Mutating a helical minibinder against a transposase

The starting design was a 68-residue minibinder that lay against its target, a transposase, mainly through its second and third helices. All structures and binding outcomes described here were predicted by computer, and none was measured in a laboratory.

Target sequence, possibly a single domain: MKRLIIHGDPGIRKGAIIEHDGEELVCFGINRNGEWHGPEEVQLWCIVGADAEYEDFEHQNYIPHFLDVERVDAEAIDVVRPQGDLAV

Starting binder sequence: GPPPRLSLEEAVEIMRREYRGDPHVQRILEELREIEDREERYNSLFFLYNNSFDPNTRRLAKFILERL

In silico complex, binder last:
């Protein structure tokens, strides 16, 4: 489970499934930041992880600042599913 | 108008007392105090408010955001 900061918007919302560097990740939570500086300054702040990690995310109330962070461009993200329900 | 702004320390202390019996809230409040960067603090608080499944965590995040 990690923080993923995406530069740009690949068109995802909570419950998205993405692929990056051969890894399939579920978006457990998401915020959109930086919009007031124009569309090129948009960042998506996500907590992502494997599907099996969702229960831990739900119960632990992780603060994004303390998770390991990866910064990526939106162009490096493949969208498998742009949104969805996280209920199991 | 909204109430006067608080320092992070003041806002955290109010929430620590309100939630004295909730160890998850106490952990979150201590961790929020450790964030030195202003932008990281706001983004983390916005994330908790928008994405946390715990109503008390959402409430504390909203309280702090409204008063910083």
């Amino acid at each position: 489970m990690k923080r993923l900061i995406i530069h740009g918007d690949p068109g995802i919302r909570k419950g998205a499934i993405i692929e990056h560097d051969g890894e399939e990740l579920v978006c457990f939570g998401i915020n959109r930041n930086g919009e007031w500086h124009g569309p090129e300054e948009v960042q998506l702040w996500c907590i992502v992880g494997a599907d099996a990690e969702y229960e831990d995310f739900e119960h632990q109330n992780y603060i994004p600042h303390f998770l390991d962070v990866e910064r990526v461009d939106a162009e490096a993200i493949d969208v498998v599913r742009p949104q969805g329900d996280l209920a199991v | 108008g909204p109430p006067p702004r608080l320092s992070l320390e003041e806002a955290v202390e109010i929430m620590r007392r309100e939630y004295r019996g909730d160890p998850h809230v106490q952990r979150i409040l201590e961790e929020l105090r450790e964030i030195e960067d202003r932008e990281e603090r706001y983004n983390s608080l916005f994330f908790l408010y928008n994405n946390s499944f715990d109503p008390n965590t959402r409430r504390l995040a909203k309280f702090i955001l409204e008063r910083l």

The binder's second helix and the following loop ran along target residues Q60 to F66. Its third helix crossed the target's strands, with binder E40 near one end, F47 in the middle and F53 just beyond the other end. Each round mutated the best design so far, called the template.

In round 1, S44→I ranked worse. The serine, in the third helix, had only grazed target I63, P64 and H65, and with isoleucine the binder could not be placed reliably. A branched side chain may have lacked room there.

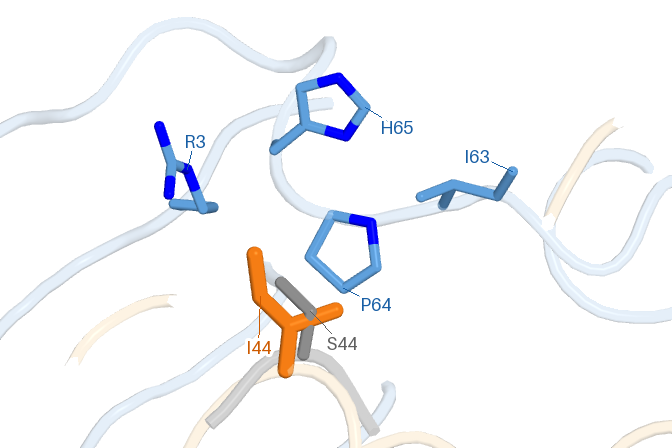
S44→I beside target R3, I63, P64 and H65, with the old side chain gray, the new one orange and target residues blue. These views use one predicted model apiece and draw its polar contacts as dashes; the text goes by what most predictions agree on, which may be fewer bonds.

Round 2 tried F47→L, which was predicted to bind far worse. The ring had rested against target G29, I30, I47, F57 and P64, and the variant had no dependable binding mode. Leucine is also hydrophobic, but probably could not fill this broad nonpolar patch.

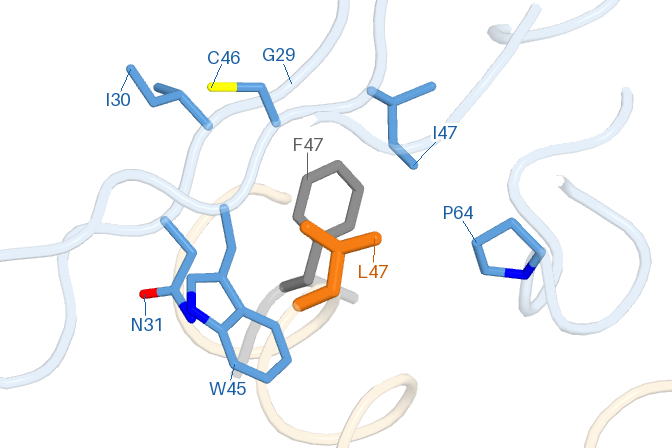
F47→L among target G29, I30, I47 and P64.

F46→Q ranked better in round 3 and became the template. In the third helix, F46 had made a backbone hydrogen bond to target N31, which glutamine only brushed. Binder N51 also lost its hydrogen bond to N31, while binder N43 gained packing against target N33. These contacts do not clearly explain the improvement.

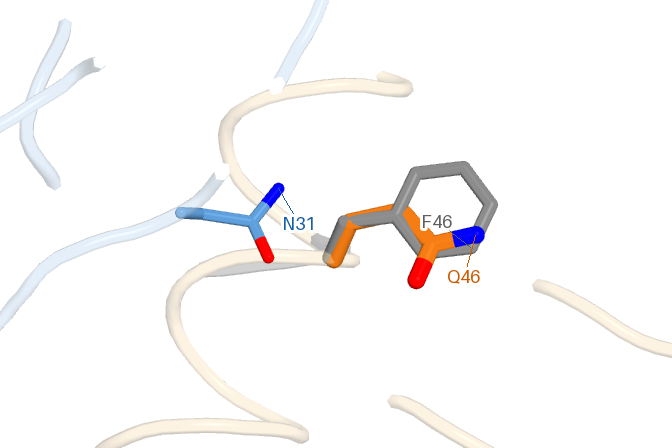
F46→Q next to target N31.

In round 4, E40→A + T57→S ranked far worse. Binder E40 had formed a salt bridge with target R3, hydrogen-bonded to H65 and lain against W45 and H65. Binder T57, in the fourth helix, had packed against and hydrogen-bonded to target N61. The variant's placement was uncertain, plausibly through loss of the charge pair, although neither mutation was tested alone.

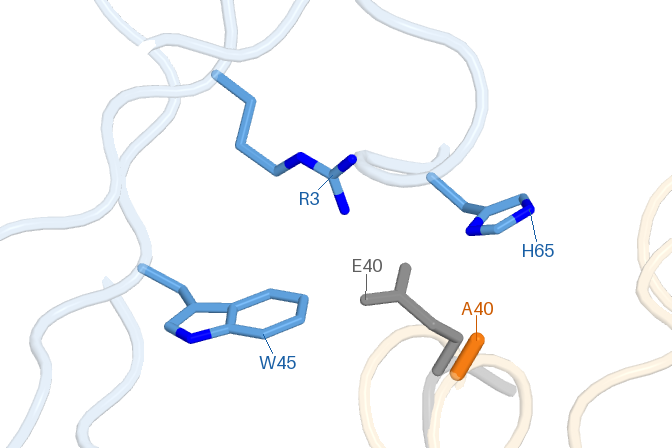
E40→A with target R3, W45 and H65.

S44→F, in round 5, was predicted to bind far worse. The serine had sat at the edge of target W45, I63, P64 and H65, and no convincing complex formed with a ring in its place. Together with the isoleucine result, this suggested a tight space that tolerates bulk poorly.

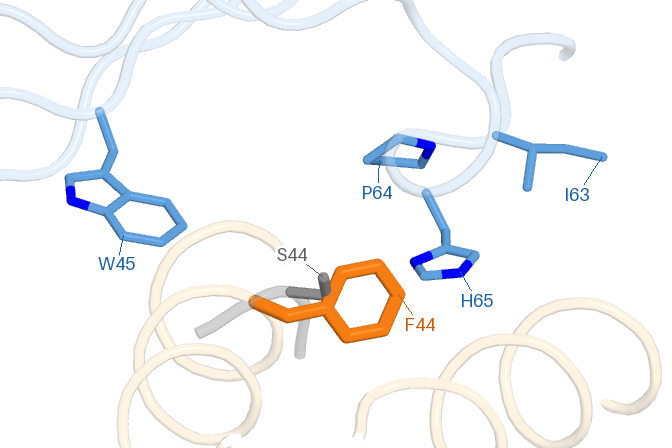
S44→F beside target W45, I63, P64 and H65.

Round 6 introduced I35→Q, which ranked far worse. From the loop after the second helix, isoleucine had leaned on target H65 and F66. The variant found no clear seat, perhaps because a polar amide covers those rings less well than a hydrocarbon does.

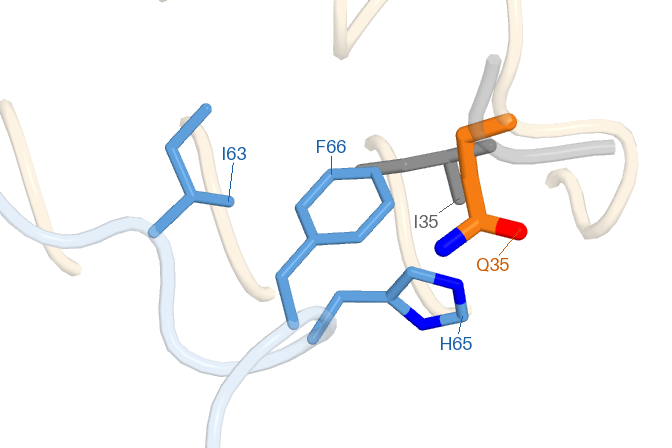
I35→Q laid onto the template's pose, near target I63, H65 and F66.

In round 7, R27→A ranked far worse. The arginine had reached from the second helix to hydrogen-bond with the backbone of target Q60. Alanine has neither the reach nor a side-chain donor, which may explain why the binder's position became uncertain.

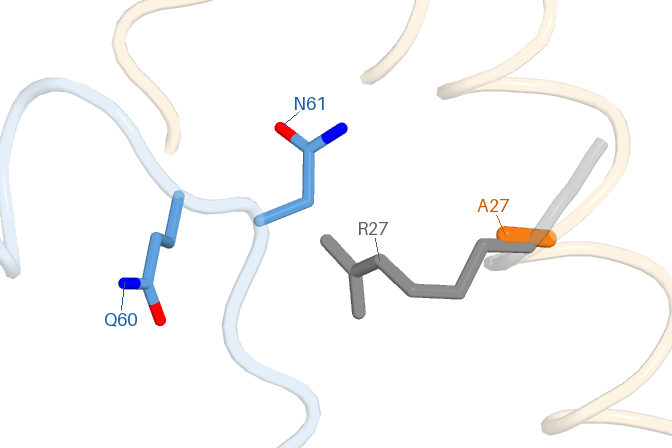
R27→A near target Q60 and N61.

I28→M + T57→V was predicted to bind better in round 8, and both mutations were carried forward. Both positions still packed against target N61, although valine gave up threonine's hydrogen bond. Binder H24 now hydrogen-bonded to N61, and binder S44 to the backbone of target H65. Binder R27 lost its bond to target Q60, and binder E34 its contact with target F66. This round alone could not separate the two mutations.

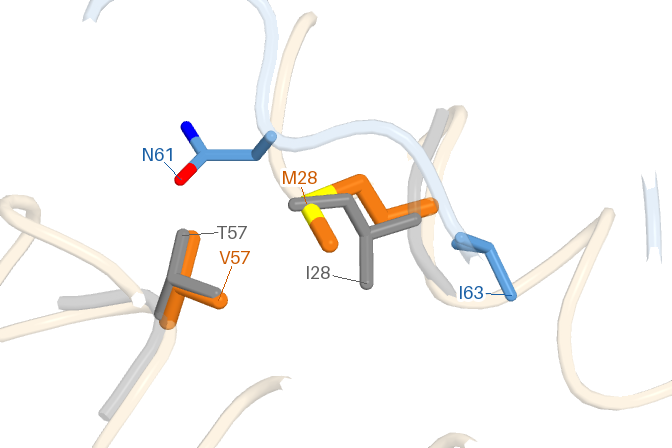
I28→M + T57→V with target N61 and I63.

Round 9 combined Q46→F + F53→K and ranked far worse. The restored F46 lay against target N31. Lysine kept contact with target E58 and added a salt bridge to it, but lost the ring's packing against target Y54 and F57. A charge pair may be a poor exchange for aromatic contact, though undoing the favorable mutation of round 3 could also have contributed.

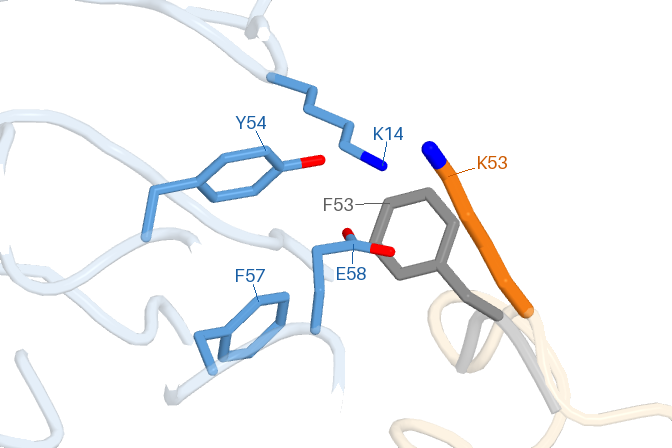
F53→K among target K14, Y54, F57 and E58.

The reversal M28→I ranked about the same in round 10, so the template kept methionine. Either side chain rested against target N61, and with isoleucine binder R27 regained its bond to the target Q60 backbone. By inference, T57→V had supplied most of the gain in round 8.

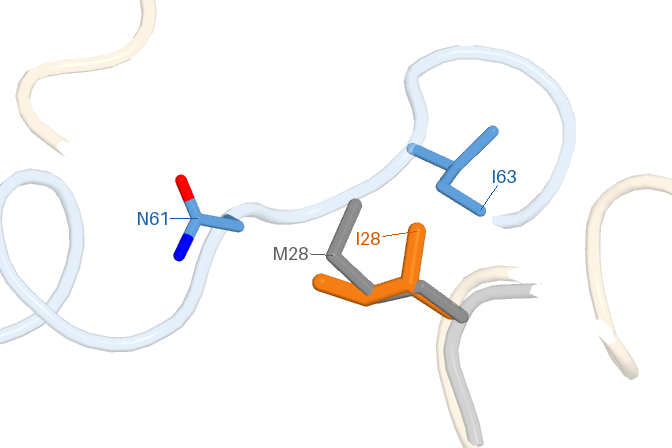
M28→I beside target N61 and I63.

In round 11, H24→Q left predicted binding essentially unchanged and was not kept. Histidine, in the second helix, had touched target Q60 and hydrogen-bonded to N61. Glutamine preserved that bond, shifted its packing to N61 and bonded to the backbone of target H59. Either polar side chain seemed adequate.

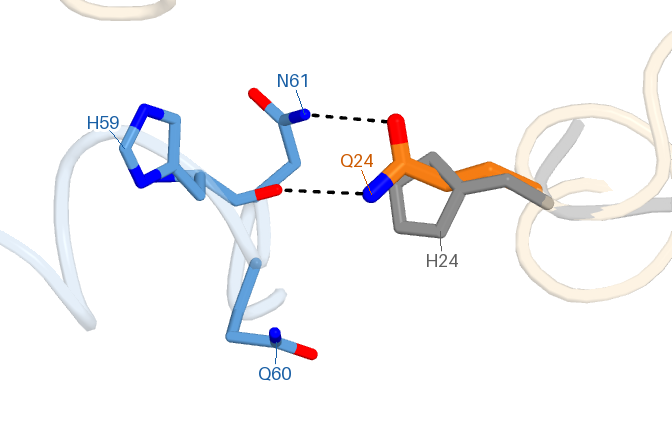
H24→Q with target H59, Q60 and N61.

M28→I + N43→G ranked better in round 12 and became the template. Binder I28 stayed against target N61, binder L48 joined it there, and the bond from binder R27 to target Q60 returned. In the third helix, N43 had packed against target N33 and W45, which glycine scarcely reached. Because M28→I alone had been neutral, the glycine was the likely cause. Removing the side chain may have let the helix settle more comfortably against the strands.

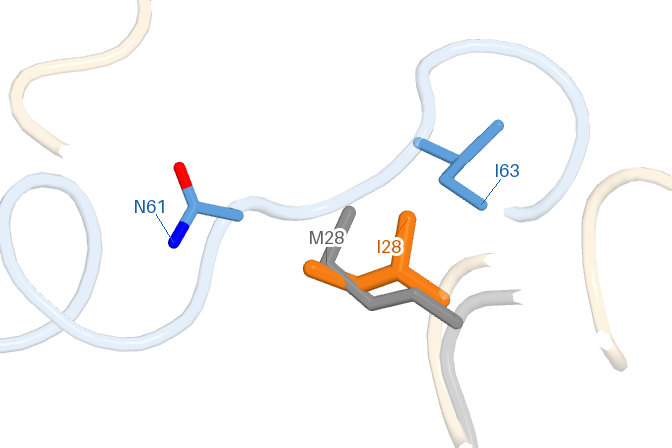
M28→I, one of the paired mutations, near target N61 and I63.

Round 13 tested E31→M, which ranked level with the template and was set aside. Both side chains lay against target I63 and F66, suggesting that this second-helix position used glutamate's carbon chain more than its charge.

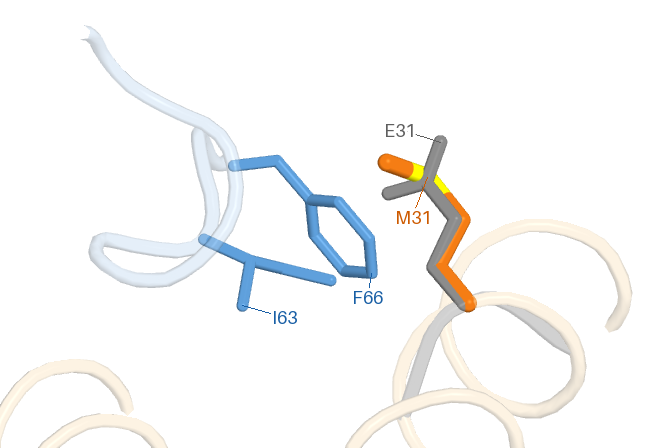
E31→M against target I63 and F66.

In round 14, Y42→N + F47→L was predicted to bind far worse. Binder Y42 had made no consistent target contact, whereas F47 had covered the patch around target I47 and P64. The variant could not be placed with confidence. F47→L alone had done the same in round 2, so it probably sufficed here.

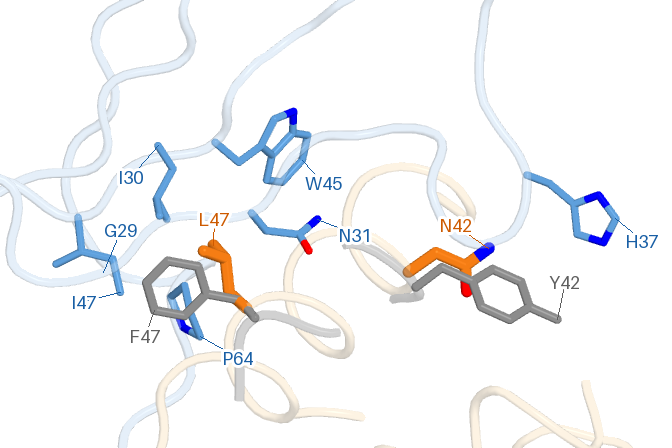
Y42→N + F47→L with target G29, I30, H37, W45, I47 and P64.

S44→D + L48→V ranked far worse in round 15. Binder S44 had hydrogen-bonded to the backbone of target H65, and binder L48 had touched target N61. No well-defined complex remained. Aspartate may have forced a charge into a cramped site, and valine is shorter than leucine and less suited to helices, so either could have been responsible.

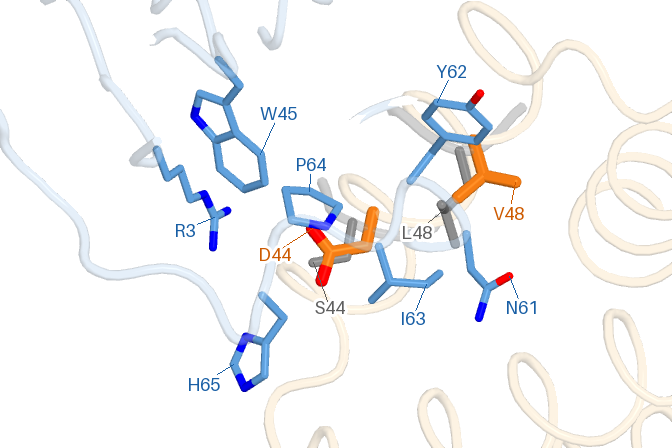
S44→D + L48→V near target R3, W45 and N61 to H65.

Round 16 paired E39→Y + S52→P, and the variant ranked far worse. Binder E39 had only skimmed target N33, H37 and W45, while the binder's loop residue S52 had hydrogen-bonded to target N61. The new arrangement was unresolved. Proline removes the hydroxyl and constrains the backbone, but the bulky tyrosine could not be ruled out.

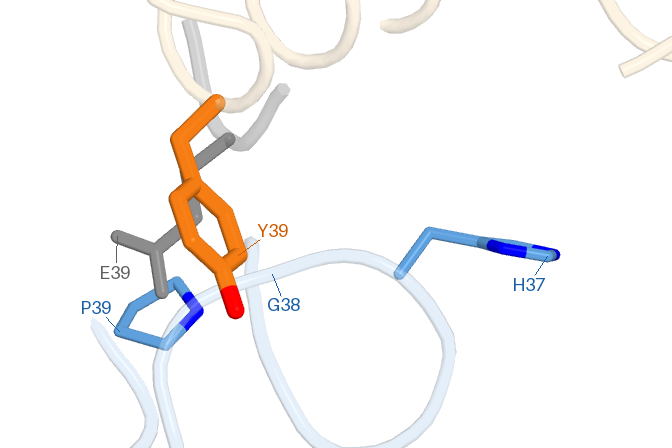
E39→Y laid onto the template's pose, beside target H37, G38 and P39.

In round 17, G43→N + F47→Y ranked far worse, with no trustworthy fit to the target. Asparagine restored a side chain beside target N33 and W45, and tyrosine added a hydroxyl to the ring that had met target I47, F57 and P64. Burying that polar group could be costly, although its effect was not separated from the loss of glycine.

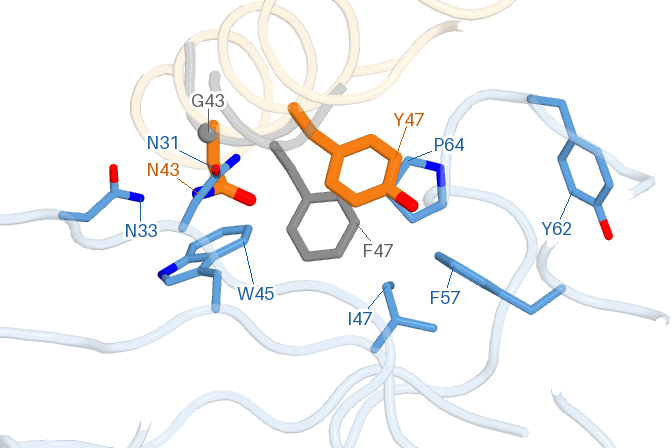
G43→N + F47→Y among target N33, W45, I47, F57 and P64.

L32→A was predicted to bind far worse in round 18. The leucine had pressed against target I63 from the second helix, and without it the binding mode was poorly defined. Alanine was probably too short to maintain that hydrophobic contact.

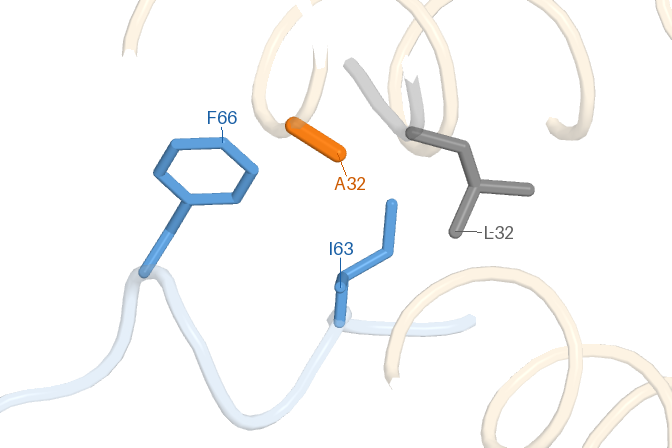
L32→A laid onto the template's pose, near target I63 and F66.

Round 19 repeated I35→Q on the current template, and it again ranked far worse. Isoleucine had still been covering target H65 and F66, and the variant again lacked a reliable placement. The intervening mutations had apparently not relieved the need for a nonpolar residue there.

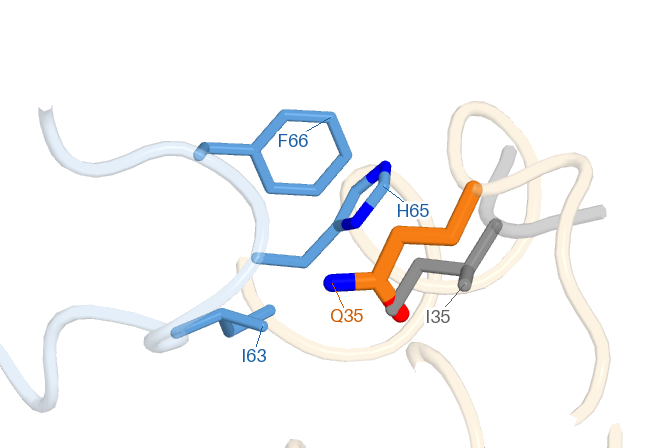
I35→Q overlaid on the current template's pose, with target I63, H65 and F66.

The best design overall was the template from round 12, which differed from the start by N43→G + F46→Q + T57→V. It ranked far better than the starting design, and its interface was predicted with confidence.

Final binder sequence: GPPPRLSLEEAVEIMRREYRGDPHVQRILEELREIEDREERYGSLQFLYNNSFDPNVRRLAKFILERL

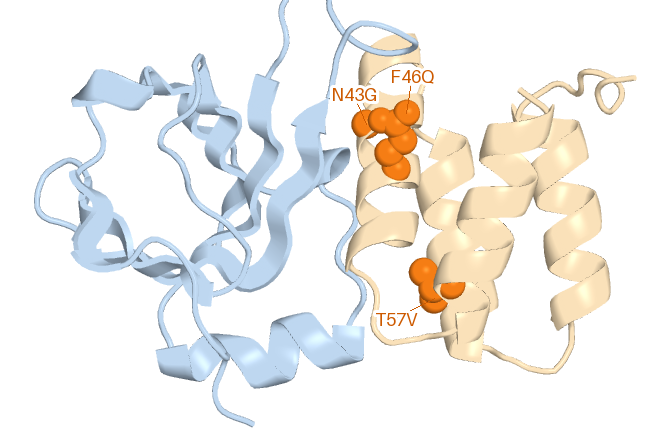
The final complex, with the target pale blue, the binder pale orange and the side chains that differ from the start as orange spheres.

Against this target, the predictions favor a binder with well-fitted hydrophobic anchors: F47 on the patch formed by target G29, I30, I47, F57 and P64, binder L32 on target I63, and binder I35 on target H65 and F66. Binder R27, reaching the target Q60 backbone, is preferred to alanine. Paired mutations give less direct support to an aromatic residue at binder position 53 against target Y54 and F57, an acid at binder 40 facing target R3, and leucine at 48 and serine at 52 beside target N61.

Around these anchors, the predictions favor small residues at binder positions 43 and 44, glutamine over phenylalanine at 46, and valine over threonine at 57. Binder positions 24, 28 and 31 tolerate alternatives of similar size that keep their main contacts. The changes to avoid are adding bulk at 44, shrinking the side chains at 27, 32 or 47, and putting a polar residue at 35.